# Side-chain swaps in a minibinder against an SMI1/KNR4 family protein

The target was an SMI1/KNR4 family protein from Alteromonadales.

Target sequence: MDAETLSSYELLSDLCKQGIIGWPIDFELSSLSEVAADEELSSWGLIANWKTENDKFIKFGQDGSGSSYLLWQYAEDFPPAVVFLGSEGETYNVAPTLSFYMRYLASGCDFGYGEWFEPEPELDPDAIDRNLLSSKISTVLPQITEHANELNQKSLMAIPSFESWVKSKT

Starting binder sequence: SYLAMMTKASTVEEIEKVAEEFRQEVKKMSIEEIKAEIKELSAQAKATGDPYEELYIYIMRGVALQELQAAEAQ

Computed backbone of the complex, before any changes:
Amino acid sequence: MDAETLSSYELLSDLCKQGIIGWPIDFELSSLSEVAADEELSSWGLIANWKTENDKFIKFGQDGSGSSYLLWQYAEDFPPAVVFLGSEGETYNVAPTLSFYMRYLASGCDFGYGEWFEPEPELDPDAIDRNLLSSKISTVLPQITEHANELNQKSLMAIPSFESWVKSKT
Amino acid sequence: SYLAMMTKASTVEEIEKVAEEFRQEVKKMSIEEIKAEIKELSAQAKATGDPYEELYIYIMRGVALQELQAAEAQ
């Protein structure tokens, strides 16, 4: 795994452990696991020979429905993209890199139902502090300030289609 | 340059139009020219300190990779 992606995962892990990233963002961190990603792709019956030397998947998280956040190394020497494998077989592109995934969260957006969206402020005192989250990420990663619609379109343009890849393997 | 055009674009629709113009130029390239373009775009993404430029470079690289994969599948 490239240094940028590993560094981004370490930051994500630190912020999750500190509770800076947490509810109501629908994301639970997991250990990096290629085996878990392989099991998820196989359990959905996607294909028998999807494992090629150019494609590699690593699970790094999940949502409350049991859907998986995966790093997709779609080409050698490219940092992996973030993709989503839904519990019902949904296949979504999420972000061009793990670094951008974190920067999209820092911009005040959440990922859900196949897209980035701008959530209403959560008034429950148990909710995370989105300003603190943005501040912590911005000390390490260059800030990006875009609306959710722009993030969705740019993620679609910047990485190969995960949906098409899955279909080509089934 | 296509990067300069993306930087000046004011809407996502304008960025998409620039990306499609770039795609048409990539379709004219040989496989080796596309590989060289991808390598150059990867170097530019590492060199820029501007996250908006980085994202635009990734969009261009994504287009070039799609066309490379299509050309190699023929």
């Amino acid at each position: 795994m490239d240094a940028e992606t590993l560094s981004s995962y370490e930051l994500l892990s630190d912020l999750c452990k500190q509770g800076i990233i947490g509810w109501p963002i629908d994301f639970e961190l997991s250990s990096l696991s290629e085996v878990a990603a392989d099991e998820e792709l196989s359990s959905w019956g996607l294909i028998a020979n999807w494992k090629t030397e150019n494609d590699k998947f690593i699970k790094f998280g999940q949502d409350g429905s049991g859907s998986s956040y995966l790093l997709w190394q779609y080409a050698e020497d490219f940092p992996p993209a973030v993709v989503f494998l839904g519990s019902e077989g949904e296949t979504y592109n999420v972000a061009p890199t793990l670094s951008f995934y974190m920067r999209y969260l820092a911009s005040g957006c959440d990922f859900g139902y196949g897209e980035w969206f701008e959530p209403e402020p959560e008034l429950d005192p148990d909710a995370i502090d989105r300003n603190l989250l943005s501040s912590k990420i911005s000390t390490v990663l260059p800030q990006i300030t875009e609306h959710a619609n722009e993030l969705n379109q740019k993620s679609l343009m910047a990485i190969p289609s995960f949906e098409s890849w899955v279909k080509s393997k089934t | 340059s296509y990067l300069a055009m993306m930087t000046k674009a004011s809407t996502v629709e304008e960025i998409e139009k620039v990306a499609e113009e770039f795609r048409q130029e990539v379709k004219k390239m040989s496989i080796e020219e596309i590989k060289a373009e991808i390598k150059e775009l990867s170097a530019q993404a590492k060199a820029t300190g501007d996250p908006y430029e980085e994202l635009y470079i990734y969009i261009m690289r994504g287009v070039a990779l799609q066309e490379l994969q299509a050309a190699e599948a023929q």

All structures and outcomes described here were computed predictions, and none was measured in an experiment.

## Helix 4 and its neighbours

The first mutant combined L55F, I59M and R61K, and its predicted binding was far weaker than that of the baseline, the best design so far, which was still the starting sequence. In the binder's helix 4, Leu55 had rested against the target's Phe100 and Lys154, Ile59 against its Lys154, Met157 and Ala158, and Arg61 against its Phe78. The mutant could not be placed reliably on the target, leaving no new contacts to inspect. A bulky ring at position 55 may have crowded the interface, but no swap could be blamed individually.

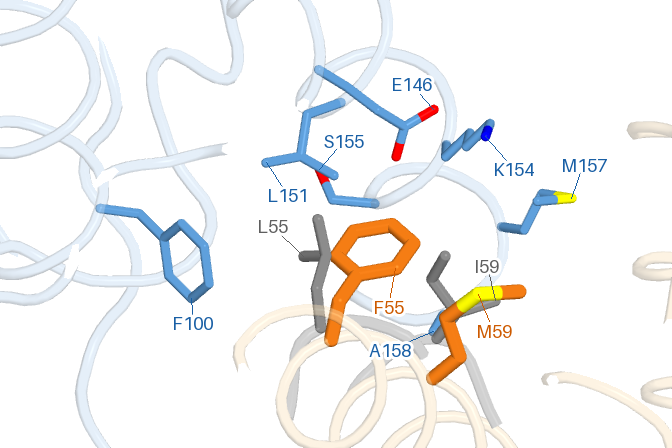
L55F and I59M near the target's Phe100, Lys154, Met157 and Ala158, with old side chains in gray, new ones in orange and target residues in blue. The close-ups each come from a single predicted structure, whose polar contacts are dashed; a bond that most other predictions lack is treated as absent in the text.

Against the target, the form carrying E16Q, E40K and R61M was predicted to perform far better than the baseline. In the binder's helix 2, Gln16 touched target Met157 just as glutamate had, while position 40 in helix 3 made no lasting contact before or after. Binder Met61 took over arginine's place against target Phe78, and an uncharged, flexible side chain plausibly suited that ring better.

Elsewhere, the binder gained a salt bridge from Lys39 to target Asp77, a hydrogen bond from Tyr56 to target Lys154, and packing of Leu65 against target Ala75. The credit could not be divided among the swaps, and all three entered the new baseline.

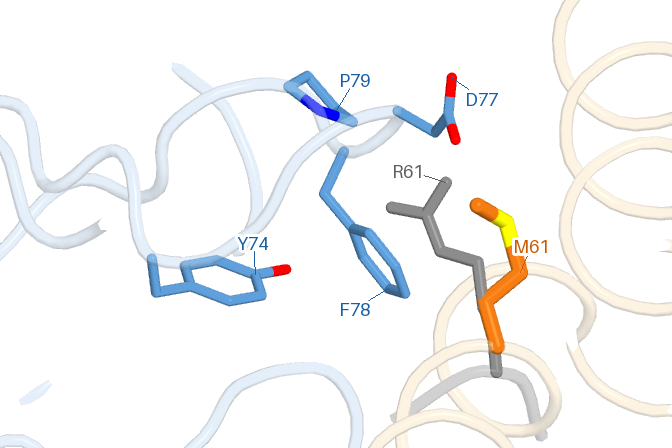
R61M beside the target's Tyr74, Asp77, Phe78 and Pro79.

The short version for I15V, I38M and P51F: much worse predicted binding. In the binder's helix 2, Ile15 had reached the target's Lys154 and Met157, whereas the shorter valine reached only Met157. Met38 in helix 3 kept isoleucine's contact with target Phe78. In helix 4, Pro51 had lain against the target's Phe100, Arg103 and Pro142; phenylalanine gave up Pro142 and added Tyr104, Ile144 and Leu151. Accommodating that ring may have shifted the binder, since its Lys39 salt bridge disappeared and its Leu65 left target Phe78.

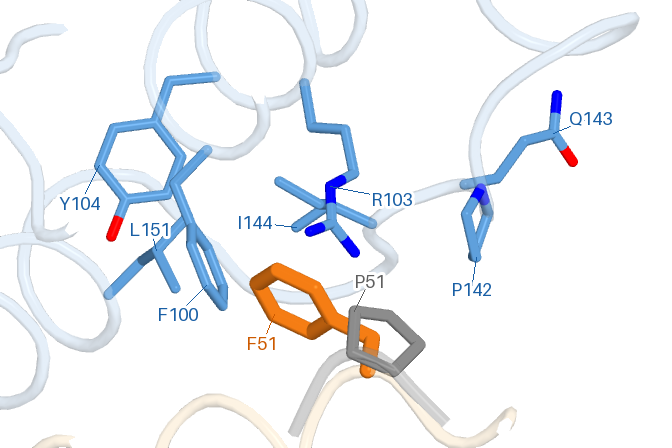
P51F among the target's Phe100, Arg103, Tyr104, Pro142, Ile144 and Leu151.

## The target loop around Phe78

The M61F mutant was modelled as binding far more weakly than the baseline. Like methionine, the binder's Phe61 met target Phe78, and it also reached target Tyr74. However, the binder's Ser42 and Tyr58 now touched Phe78, its Ile38 no longer did, and its Lys39 lost the bridge to target Asp77. The rigid ring seemed to rearrange packing that methionine had fitted into.

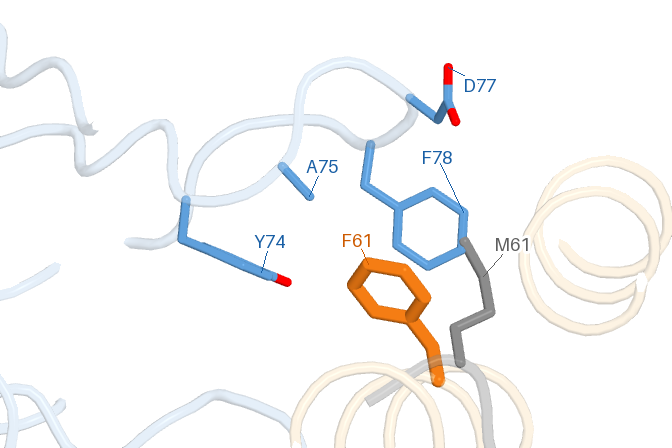
M61F with the target's Tyr74, Ala75, Asp77 and Phe78.

The I38N form performed far worse than the baseline in the prediction. Binder Asn38 still lay against target Phe78, but offered a polar amide where isoleucine had offered hydrocarbon, probably a poor exchange beside an aromatic ring. More distant packing also lapsed, as the binder's Val12, Pro51 and Leu55 parted from the target's Gln153, Arg103 and Phe100, respectively.

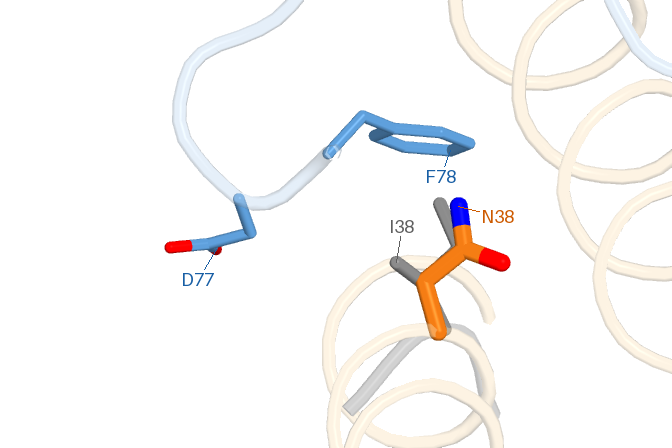
I38N next to the target's Asp77 and Phe78.

For I38F, the forecast in brief was much worse binding. Binder Phe38 retained target Phe78 and spread onto Asp77, whose salt bridge with binder Lys39 vanished. The binder's Glu54 and Leu55 also came away from target Phe100. Taken with the asparagine result, this suggested that position 38 needed both nonpolar character and a suitable size and shape.

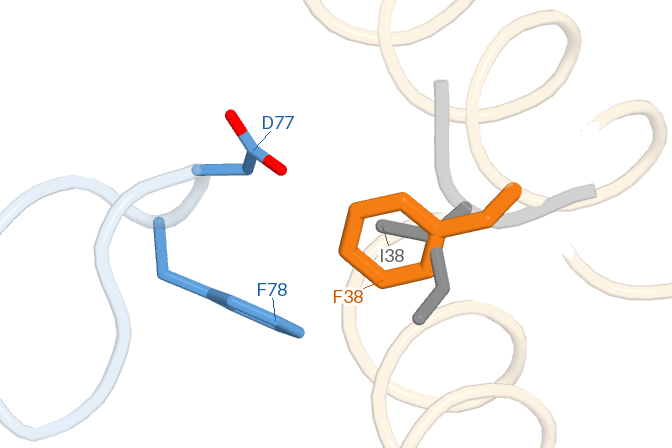
I38F next to the target's Asp77 and Phe78.

With M61E, computed binding was far weaker than the baseline's. Binder Met61 had leaned on target Phe78, but the mutant yielded no dependable bound arrangement. A carboxylate would presumably be costly to strip of water beside that ring, and might also be repelled by the target's neighbouring Asp77.

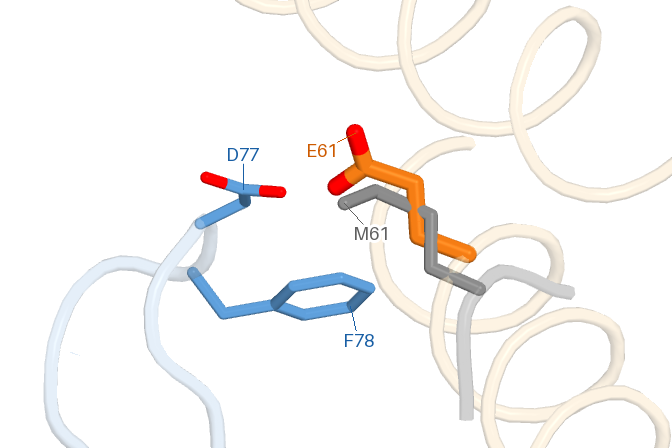
M61E alongside the target's Asp77 and Phe78.

## The target helix bearing Phe100 and Arg103

The form with I38L, P51N and E54S was expected to perform far worse than the baseline. Binder Ile38 had contacted target Phe78, and Pro51 the target's Phe100, Arg103 and Pro142. Binder Glu54, in helix 4, had touched Phe100 and formed a salt bridge with Arg103, despite sitting near the like charge of target Glu4. Serine would remove that repulsion but sacrifice the bridge. With no trustworthy model of the mutant complex, the cost of each swap remained unknown.

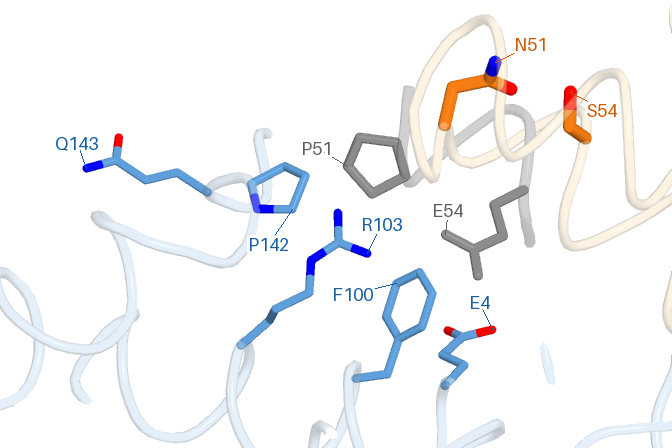
P51N and E54S near the target's Glu4, Phe100, Arg103 and Pro142.

In short, V12L, P51K and L55F gave much worse predicted binding. In the baseline, Val12 of the binder's helix 2 had met target Gln153, and Leu55 had nestled among the target's Pro96, Phe100, Lys154 and Ser155. No convincing placement emerged for the mutant. Lysine at position 51 might have repelled target Arg103, which proline had touched, and phenylalanine might have overfilled leucine's site, although L55F was never tried alone.

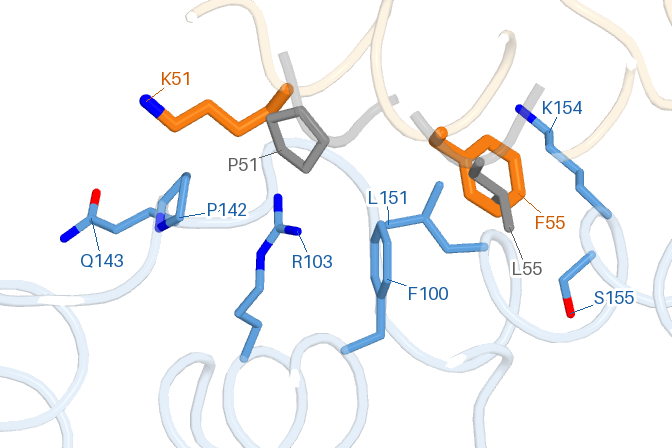
L55F and P51K with the target's Phe100, Arg103, Pro142 and Lys154.

## The edges of the interface

The L65V mutant's predicted binding was far weaker than that of the baseline. In the binder's helix 4, valine touched the same target residues as leucine: Tyr74, Ala75 and Phe78. Binder Gln69 even gained a hydrogen bond to the Tyr74 backbone. Yet the binder's Lys39 salt bridge was lost, as were the contacts of Val12 with target Gln153 and Pro51 with target Arg103. Perhaps the shorter side chain could reach its partners only if the whole binder shifted.

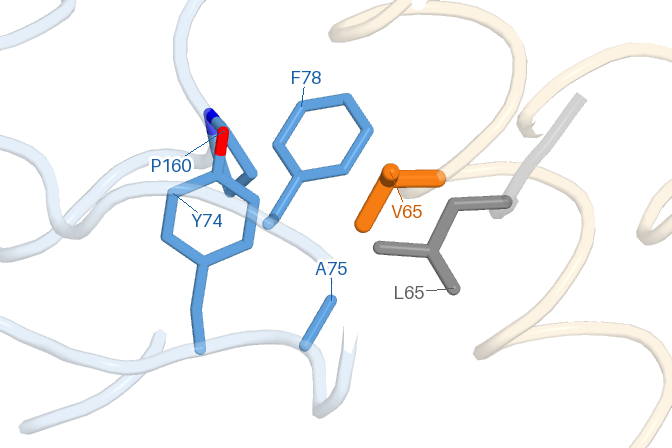
L65V beside the target's Tyr74, Ala75, Phe78 and Pro160.

Against the target, the I15L form was computed to perform better than the baseline, and it was carried forward. Binder Leu15 lay against the target's Lys154 and Met157, just as isoleucine had, so the contacts did not explain the gain. Leucine generally sits more comfortably in a helix, which may have helped.

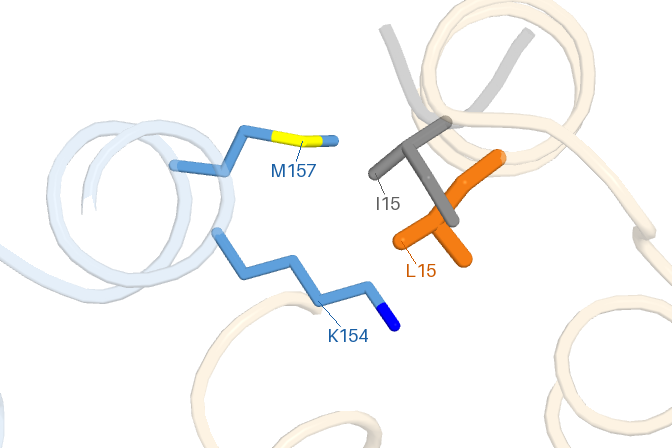
I15L with the target's Lys154 and Met157.

## The target loops around Thr145 and Ile159

The brief verdict on Y52N was worse expected binding. Tyr52, in the binder's helix 4, had rested on the target's Ile144 and Glu146 and hydrogen-bonded to its Thr145, including the backbone. Asparagine only grazed Glu146, and binder Pro51 lost target Arg103. Although an amide can form hydrogen bonds, this one was probably too short to engage the loop.

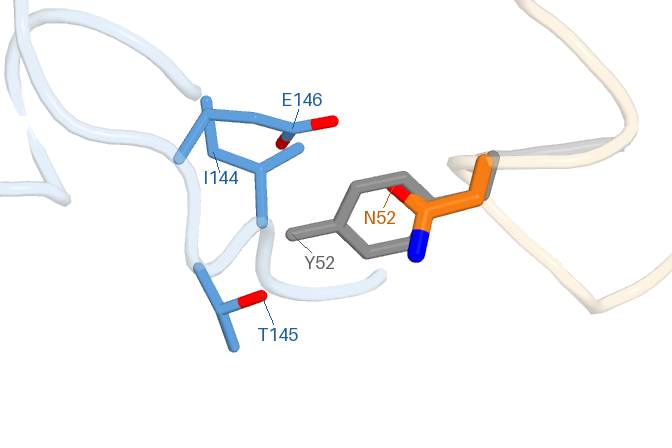
Y52N near the target's Ile144, Thr145 and Glu146.

For the G62N mutant, modelled binding was stronger than the baseline's, and the swap was kept. Gly62 in the binder's helix 4, lacking a side chain, had scarcely brushed target Phe78. Asparagine hydrogen-bonded to the backbone of the target's Met157 and Ile159 and packed against its Ala158 and Ile159. It apparently filled unused space while satisfying backbone groups left available where a target helix gave way to a loop.

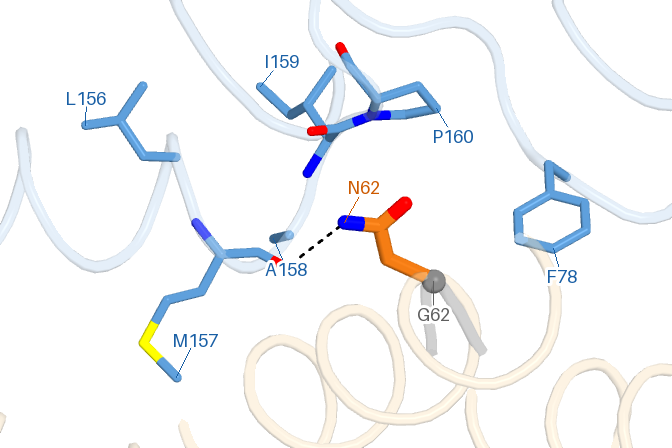
G62N among the target's Phe78, Met157, Ala158 and Ile159.

The form with E13K, K17A and Y52E was predicted to perform about on a par with the baseline, and was not adopted. Positions 13 and 17 in the binder's helix 2 had no persistent target contact in either version. Binder Glu52 kept tyrosine's contact with target Ile144 and hydrogen-bonded to Thr145, but brought a negative charge close to target Glu146. Reaching further than asparagine may have offset that repulsion, though the accompanying swaps could also have contributed.

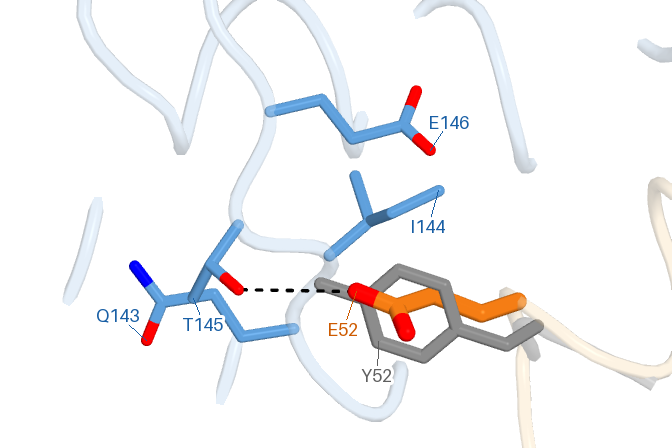
Y52E beside the target's Gln143, Ile144, Thr145 and Glu146.

The short version for L15A, S42E and N62V: worse predicted binding. Binder Ala15 lost leucine's contact with target Lys154 and only skimmed Met157. Ser42 in the binder's helix 3 had hydrogen-bonded to the backbone of target Asp77, whereas glutamate set a like charge beside it. Binder Val62 touched the target's Ala158, Ile159 and Pro160 but lacked asparagine's hydrogen bonds. Elsewhere, binder Leu55 gained target Pro96, while binder Pro51 lost target Arg103. Any of the swaps could have caused the decline.

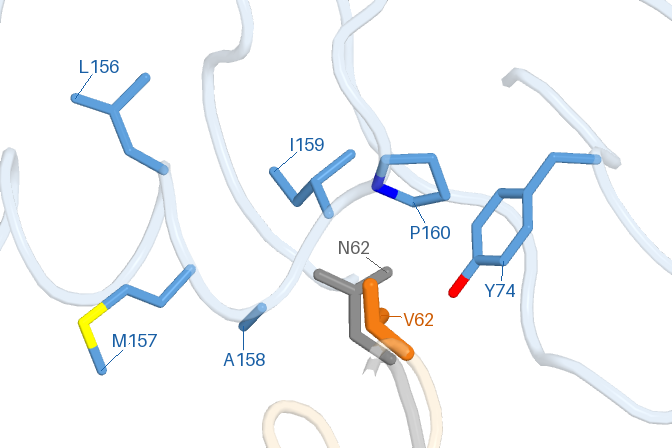
N62V near the target's Met157, Ala158, Ile159 and Pro160.

## The whole interface

The best design carried I15L, E16Q, E40K, R61M and G62N. It was predicted to bind far better than the starting sequence, and its interface was modelled with confidence.

Final binder sequence: SYLAMMTKASTVEELQKVAEEFRQEVKKMSIEEIKAEIKKLSAQAKATGDPYEELYIYIMMNVALQELQAAEAQ

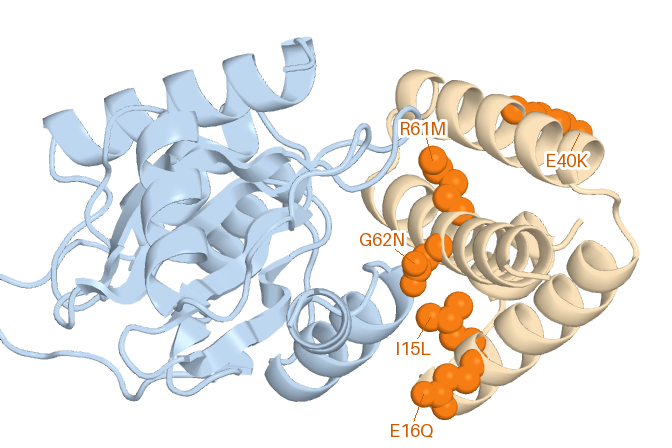
The final complex, with the target in pale blue, the binder in pale orange and side chains that differ from the start as orange spheres.

The predictions favored nonpolar, non-aromatic side chains around the target's Phe78, namely the binder's Ile38, Met61 and Leu65, with Lys39 and Ser42 engaging target Asp77 alongside. Around target Met157, they favored leucine at binder position 15 and a backbone-bonding asparagine at 62, accompanied by Ile59. At the target's Phe100 and Arg103, the best design retained Pro51, Glu54, Leu55 and Tyr58, although none was tested alone. Binder position 52 appeared to need enough length to reach target Ile144 and hydrogen-bond to Thr145.

The clearest things to avoid were phenylalanine at binder positions 38 or 61, asparagine at 38, a charge at 61, and shorter side chains at 52 or 65. On less direct evidence, the predictions also disfavored a ring at 55, replacing Pro51, shrinking position 15 and placing an acid beside target Asp77.